Side-chain changes in a minibinder against a RimI-like enzyme

The target was the ribosomal protein S18 acetylase RimI-like enzyme from Hydrotalea: MQNNIALPELSLRPCTPADSQFFYELKKLVLFHYVQAIWGWDEQVQQQFHADNFHPNQTQIILWQAQPVGTIELLEDNEKIFISSLYIHPDYQNKKIGSFLVQQQIHKAKASGKKVALEVLRLNTRAQKLYSALGFVTIPNNDTIKLYMQNNCTS

The starting design was a 64-residue minibinder: MHLSDEEFRRKFRKYFRRVIRRYLHRELGAPPDLTEAEALRKYPEEELRAALEGFLSEFRTAGG

This is the structural model for those sequences.
């Protein structure tokens, strides 16, 4: 009996410039209501913002049964693995893909004596609860939009 | 995120009319036709900086 050890449908590949439109549409699907609530959504601004900030070399495309369903961006230094962004298409959020990928980073960090850190929108209470359940705690900061959360990876 | 003075000036000008002015209007009751010069006179730079930096950091989140 296997207790969710693997997700055989799940794989990752490097992001390339050809993925730009997919990444934009995914960010729009995931972030629209937060951005609308805080600043309002302006399509021209968001397209330009994406063009200015699209840096594919630190991003991986998340595939479910070979279909692009998400993105994850990871930055690593001597002290921590930082999950700079993690977006999962809404139709695939009930498959524990995000949870699985974050747990992989926790295991990797523990093996190398590092922490895992991330930022999550203050308005995104669902994600905050998920990360708390995985052992992340909020570290106080001055950012009125995002929380900084960290897992020390000590069992 | 902390922008240098030069980066702040450049990005504030770039995003003022479509992002920052709308934010100031909706959240602080500023006139909808507020100019960039008027905004710089009426609001502390620290507050304008926080609004811009909050907007610029929105896509870097583990929320998906």
């Amino acid at each position: 009996m296997q207790n969710n050890i693997a997700l055989p449908e799940l794989s990752l590949r490097p992001c390339t410039p050809a993925d730009s439109q997919f990444f934009y549409e995914l960010k729009k699907l995931v972030l629209f209501h937060y951005v609308q609530a805080i600043w309002g959504w302006d399509e021209q601004v968001q397209q330009q913002f994406h063009a200015d900030n699209f840096h594919p070399n630190q991003t991986q495309i998340i595939l479910w049964q070979a279909q692009p369903v998400g993105t994850i961006e990871l930055l690593e230094d001597n002290e921590k693995i930082f999950i700079s962004s993690l977006y999962i298409h809404p139709d695939y959020q009930n498959k524990k893909i995000g949870s699985f990928l974050v747990q992989q980073q926790i295991h990797k960090a523990k093996a190398s004596g590092k922490k895992v850190a991330l930022e999550v929108l203050r308005l995104n209470t669902r994600a905050q609860k998920l990360y708390s359940a995985l052992g992340f705690v909020t570290i106080p900061n001055n950012d009125t939009i995002k929380l900084y959360m960290q897992n020390n990876c000590t069992s | 995120m902390h922008l240098s003075d030069e980066e702040f000036r450049r990005k504030f000008r770039k995003y003022f009319r479509r992002v920052i002015r709308r934010y100031l209007h909706r959240e602080l009751g500023a006139p909808p036709d507020l100019t960039e010069a008027e905004a710089l006179r009426k609001y502390p730079e620290e507050e304008l900086r926080a609004a811009l930096e909050g907007f610029l950091s929105e896509f870097r989140t583990a929320g998906g």

The site had two main parts. The binder's helical body lay against a largely helical patch of the target, with Trp39, Val45 and Phe49 offering nonpolar surface and Asp42 and Asp52 offering negative charge. The binder's C-terminal tail ran along the target's strands, pairing backbone to backbone with Ser84, Leu86 and Glu119. All structures and binding effects here were computed, and none was measured.

The first mutant changed phenylalanine 55 to histidine and was predicted to be harmful relative to the start. In the binder's fourth helix, Phe55 had rested against target Trp39, Val45 and Phe49. The histidine version could not be placed reliably, so its contacts were unknown, but a smaller, more polar ring was probably a poor match for that greasy surface.

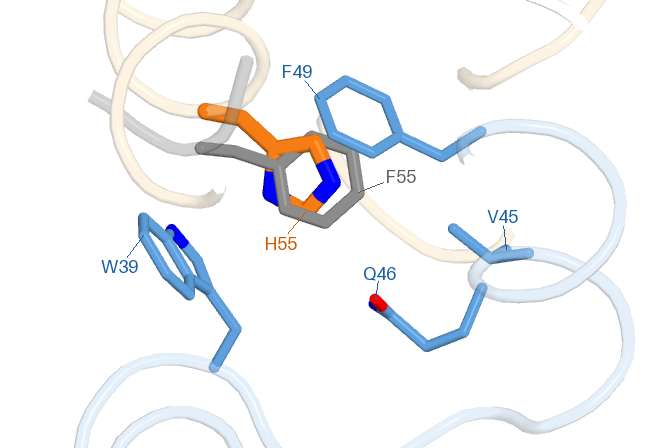
Phenylalanine 55 to histidine, with the old side chain in gray, the new one in orange, and target Trp39, Val45, Gln46 and Phe49 in blue. Here and below, any dashes link polar atoms that lie close in one sampled model; the description keeps to bonds found in a majority of the models.

Changing glutamate 27 to glutamine gave a large predicted gain, and this mutant became the running best. Glu27, in the binder's second helix, had only grazed target Ala37 and Ile38. Glutamine hydrogen-bonded to the backbone of both and leaned on Ile38. An amide can donate hydrogen bonds to backbone carbonyls, which a charged carboxylate cannot, and that was the likely advantage. Nearby, binder Arg22 and Arg26 settled against target Trp39 and Gly40, though binder positions 57 to 59 gave up some contacts.

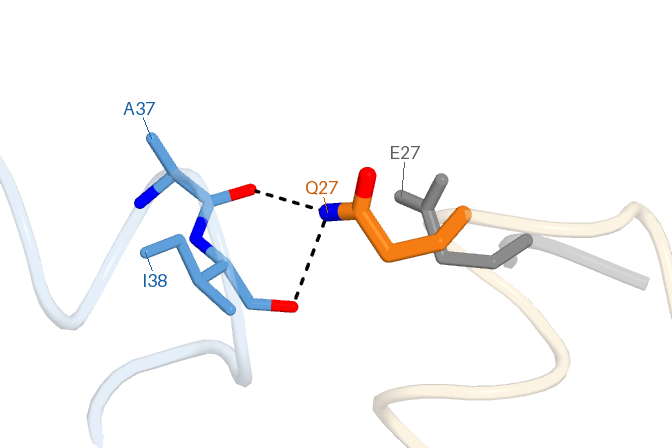
Glutamate 27 to glutamine, beside target Ala37 and Ile38.

In the tail, alanine 62 to aspartate was predicted to be harmless but no improvement, and it was not kept. Alanine had sat against target Leu118 and Tyr131 and paired with the backbone of Glu119. Aspartate instead paired with target Leu86, touched Val30, hydrogen-bonded to Gln93 and formed a salt bridge with Arg126. The new polar contacts seemed roughly to offset those lost.

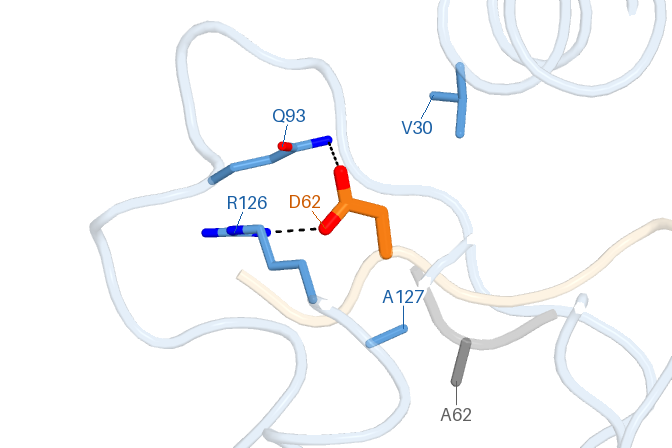
Alanine 62 to aspartate, with the old binder overlaid on the new pose near target Val30, Gln93, Arg126 and Ala127.

With arginine 18 to glutamine, the modelled interaction got weaker. From the loop after the binder's first helix, Arg18 had made a salt bridge with target Asp42, hydrogen-bonded to Gln44 and lain along Gln44 and Val45. Glutamine kept only the Val45 contact, suggesting that arginine's charge and reach were useful here.

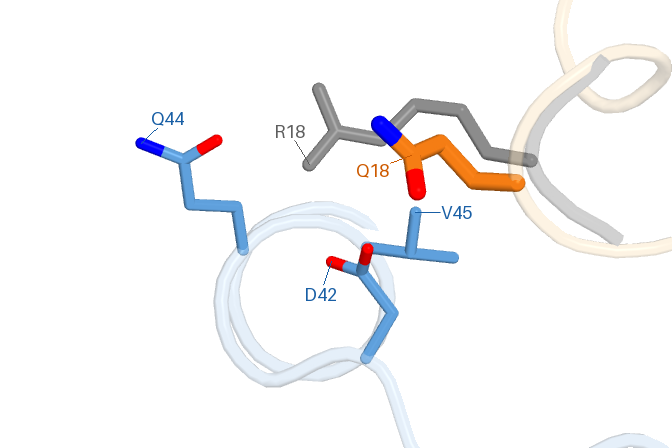
Arginine 18 to glutamine, with target Asp42, Gln44 and Val45.

The glutamine 27 to methionine mutant underperformed the running best in silico. The hydrogen bonds to the backbone of target Ala37 and Ile38 disappeared, and methionine merely brushed those residues. A new contact between binder Tyr15 and target Phe49 did not make up the difference. Like the original glutamate, methionine has no side-chain donor, which supported the idea that glutamine's value went beyond removing a charge.

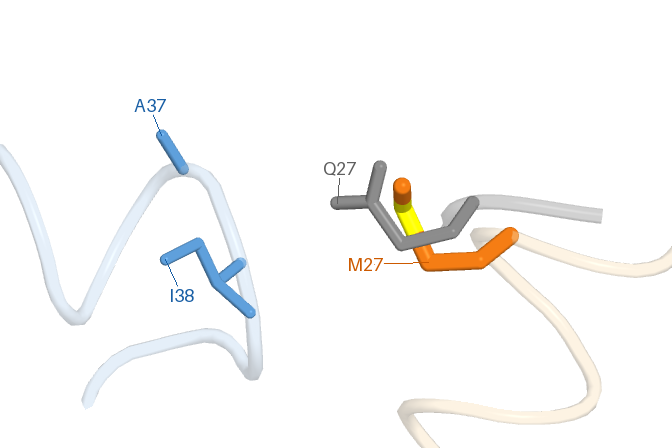
Glutamine 27 to methionine, next to target Ala37 and Ile38.

Leucine 56 to tyrosine, in the fourth helix, was predicted to diminish binding. Both side chains lay against target Phe49, so the ring found no new partner. Elsewhere, binder Gln27 lost its packing against target Ile38 and binder Phe59 left target Val35, while binder Arg26 reached target Trp39. The extra bulk may have disturbed the wider fit.

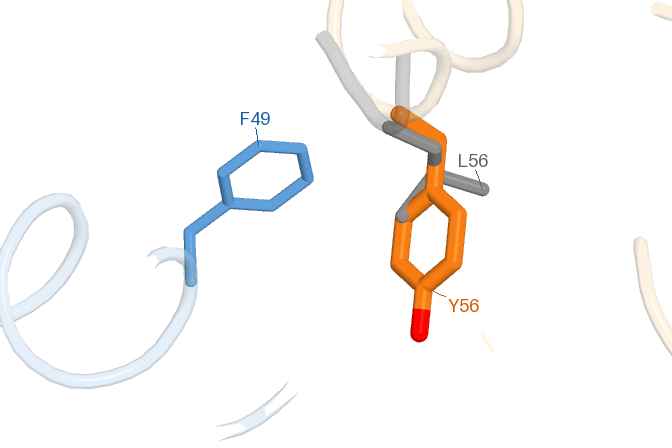
Leucine 56 to tyrosine, beside target Phe49.

Changing serine 57 to proline produced a predicted loss. Serine had hydrogen-bonded to target Lys146, whereas proline only skimmed target Tyr87, and the binder shifted. It gained some contacts but lost others, including the hydrogen bond from its Ala62 backbone to target Tyr131. Proline restricts the backbone and lacks an amide hydrogen, so it plausibly distorted the point where the fourth helix led into the tail.

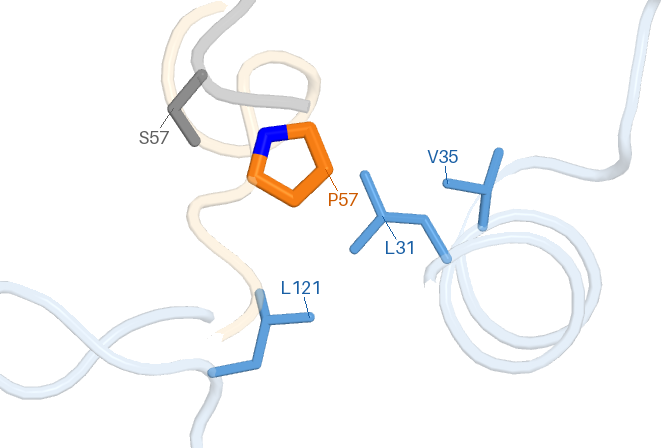
Serine 57 to proline, with the old binder overlaid on the new pose near target Leu31, Val35 and Leu121.

Valine 19 to leucine was predicted to be harmful. Either residue at this loop position rested on target Trp39, and binder Phe55 even added a contact with target Gln46. The contacts did not explain the result, although the longer leucine may have fitted the space less comfortably.

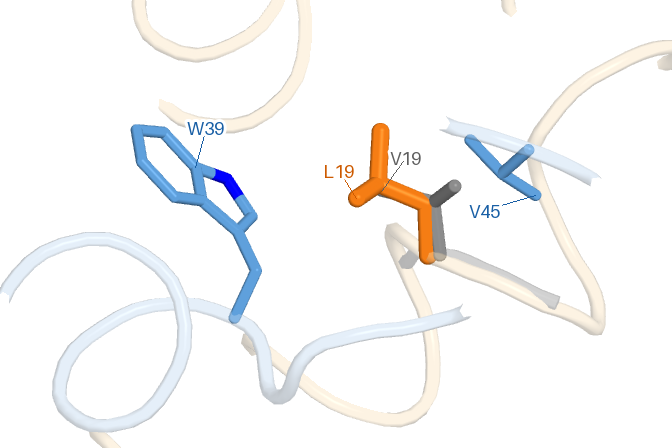
Valine 19 to leucine, with target Trp39 and Val45.

Serine 57 to threonine was predicted to boost binding, and it joined Gln27 in the running best. The contacts offered no clear reason. The hydrogen bond to target Lys146 vanished, threonine made only glancing contact with target Glu119, and binder Phe59 and Thr61 lost packing against target Val35 and Leu121. The added methyl group might have steadied the junction between helix and tail, but that was conjecture.

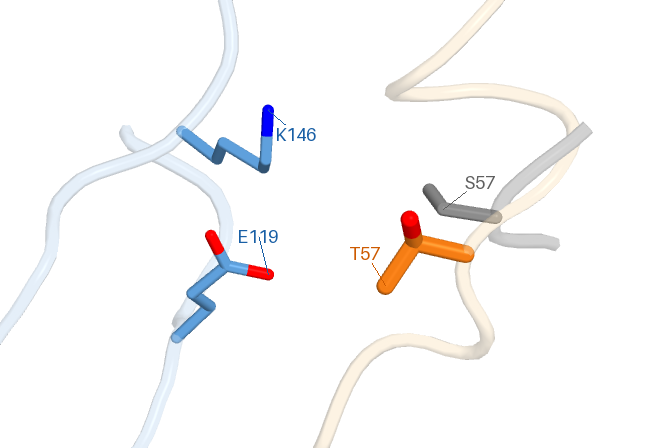
Serine 57 to threonine, near target Glu119 and Lys146.

Changing glutamate 58 to lysine left the modelled interaction about as strong as before, so glutamate stayed. At the start of the binder's tail, Glu58 had formed a salt bridge with target Lys27. Lysine bridged to target Glu73 instead and touched Ser85, while binder Arg60 picked up target Leu118 and Tyr131. Each charge found a partner, which may explain the even trade.

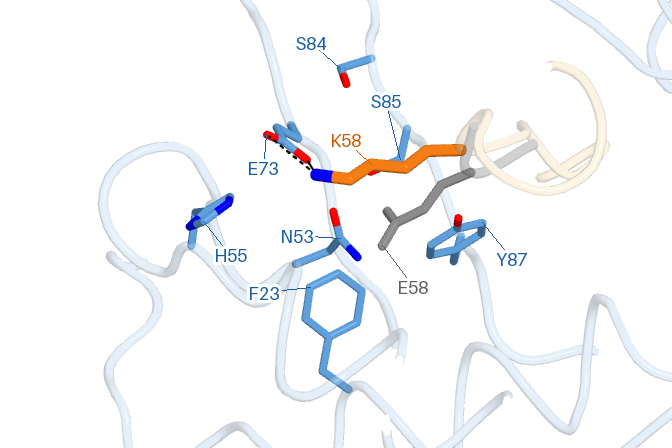
Glutamate 58 to lysine, among target Phe23, Asn53, His55, Glu73, Ser84, Ser85 and Tyr87.

The phenylalanine 59 to glutamate mutant underperformed in silico. In the running best, this tail ring had contacted target Trp39, Leu121 and Lys146. Glutamate lay against target Lys27 and Phe49, forming a salt bridge with the lysine and retaining the backbone hydrogen bond to target Tyr87. An ion pair apparently could not replace the aromatic packing, perhaps because stripping water from a carboxylate is costly.

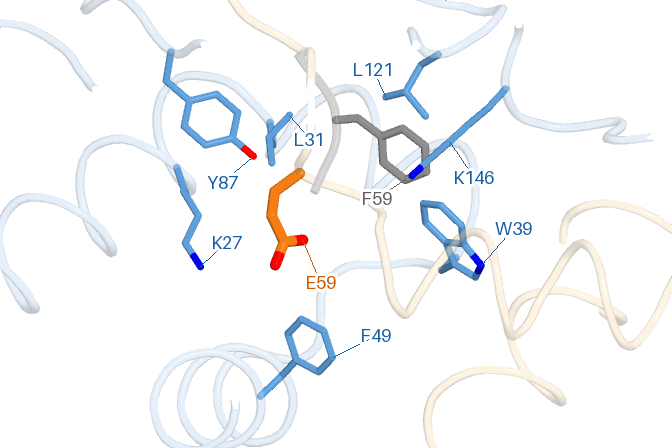
Phenylalanine 59 to glutamate, among target Lys27, Leu31, Trp39, Phe49, Tyr87, Leu121 and Lys146.

In the second helix, arginine 26 to aspartate brought a predicted loss. Arginine had hydrogen-bonded to the backbone of target Gln36 and covered Gly40, but aspartate held no lasting contact. Binder Arg18 and Arg22 also lost their packing against target Gln44 and Trp39. A short acid with no donor was probably ill suited to this stretch of target backbone.

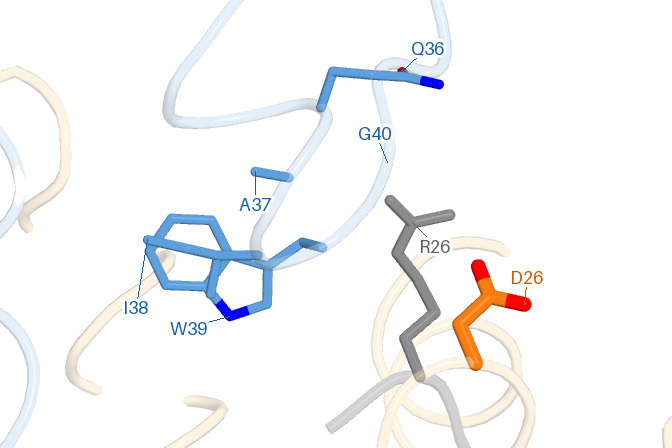
Arginine 26 to aspartate, alongside target Gln36, Ala37, Ile38, Trp39 and Gly40.

Threonine 57 to asparagine made the modelled interaction weaker. Where threonine had scarcely met the target, the asparagine's backbone hydrogen-bonded to target Lys146, and binder Thr61 gained contacts with target Tyr87 and Leu121. These additions did not account for the outcome, hinting that local shape mattered more at this position than direct contact.

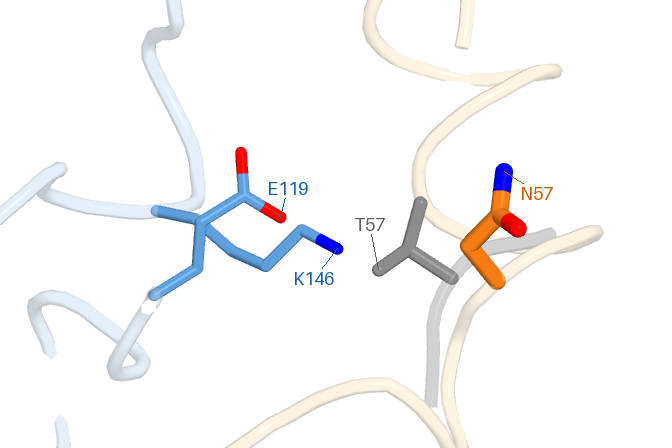
Threonine 57 to asparagine, near target Glu119 and Lys146.

Valine 19 to alanine was predicted to diminish binding sharply. Alanine hardly reached target Trp39, on which valine had rested. Binder Arg18 and Arg26 lost packing against target Gln44 and Gly40, and binder Gln27 lost its hydrogen bond to target Ala37. Taken with the leucine mutant, this suggested a closely sized space in which valine helped seat the surrounding residues.

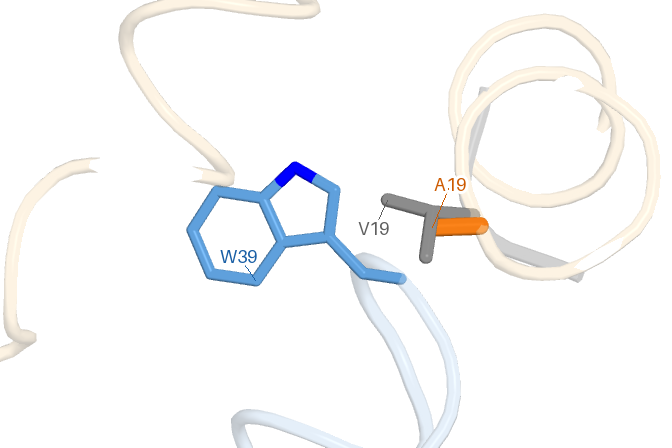
Valine 19 to alanine, with the old binder overlaid on the new pose beside target Trp39.

Glutamate 58 to glutamine was predicted to be helpful and was carried into the running best. The residue gave up its salt bridge with target Lys27 to lie against Trp39 and hydrogen-bond to Gln46. Binder Phe59 and Thr61 gained packing against target Trp41 and Leu31, while binder Arg26 left target Gly40. A neutral amide could probably tuck in beside the tryptophan more easily than glutamate or lysine, both of which had paired with charges elsewhere.

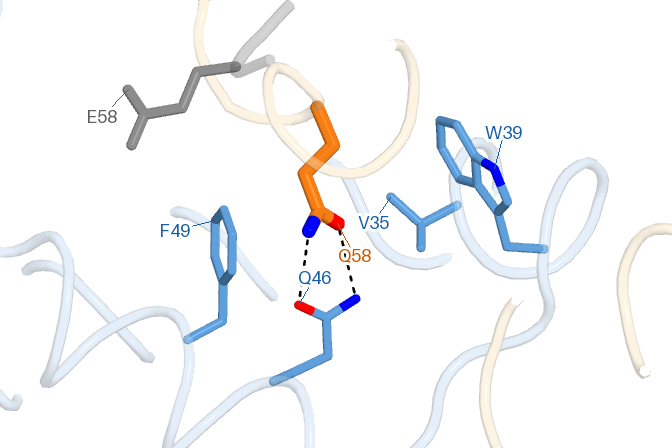
Glutamate 58 to glutamine, with the old binder overlaid on the new pose near target Val35, Trp39, Gln46 and Phe49.

Tyrosine 23 to phenylalanine was predicted to be neutral, and tyrosine was retained. From the second helix, both rings lay against target Ile38 and Trp39, so the hydroxyl appeared to contribute little.

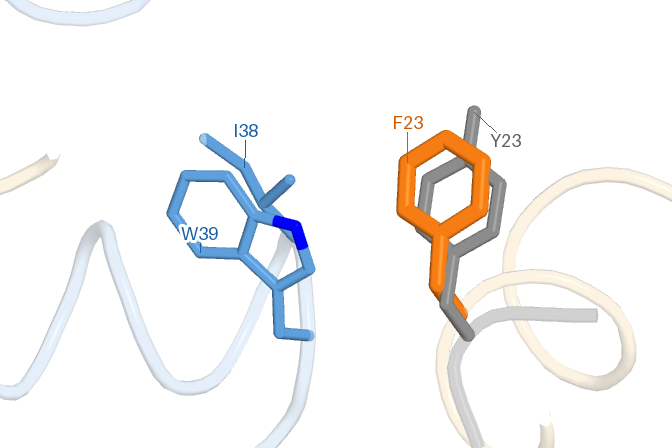
Tyrosine 23 to phenylalanine, beside target Ile38 and Trp39.

The best design overall combined glutamate 27 to glutamine, serine 57 to threonine and glutamate 58 to glutamine. It far outperformed the start in silico, with a confidently predicted interface. In that complex, binder Thr57 did hydrogen-bond to target Lys146 through both side chain and backbone, contacts that had been absent when it was introduced.

The final sequence was: MHLSDEEFRRKFRKYFRRVIRRYLHRQLGAPPDLTEAEALRKYPEEELRAALEGFLTQFRTAGG

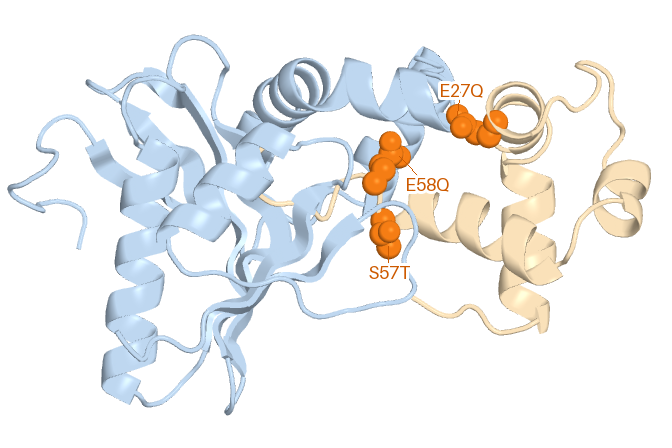
The whole final complex, with the target in pale blue, the binder in pale orange and the side chains that differ from the start as orange spheres.

Overall, the predictions favored a binder that surrounded target Trp39 and the neighboring nonpolar surface with well-fitted side chains: valine at 19, phenylalanine at 55 and 59, and either tyrosine or phenylalanine at 23. Around that core they favored long hydrogen-bond donors, with binder Arg18 facing target Asp42 and Gln44, binder Arg26 and Gln27 meeting the target backbone from Gln36 to Ile38, and binder Gln58 reaching target Gln46. Threonine was the preferred residue of those tried at 57, for unclear reasons. The tail paired with the target's strands largely through its backbone and tolerated alanine or aspartate at 62.

The changes to avoid, according to the same predictions, were shrinking or enlarging binder Val19, putting polar residues in place of Phe55 or Phe59, replacing Arg18 or Arg26 with shorter side chains lacking the positive charge, removing the donor at 27, enlarging Leu56 to tyrosine, and placing proline or asparagine at 57.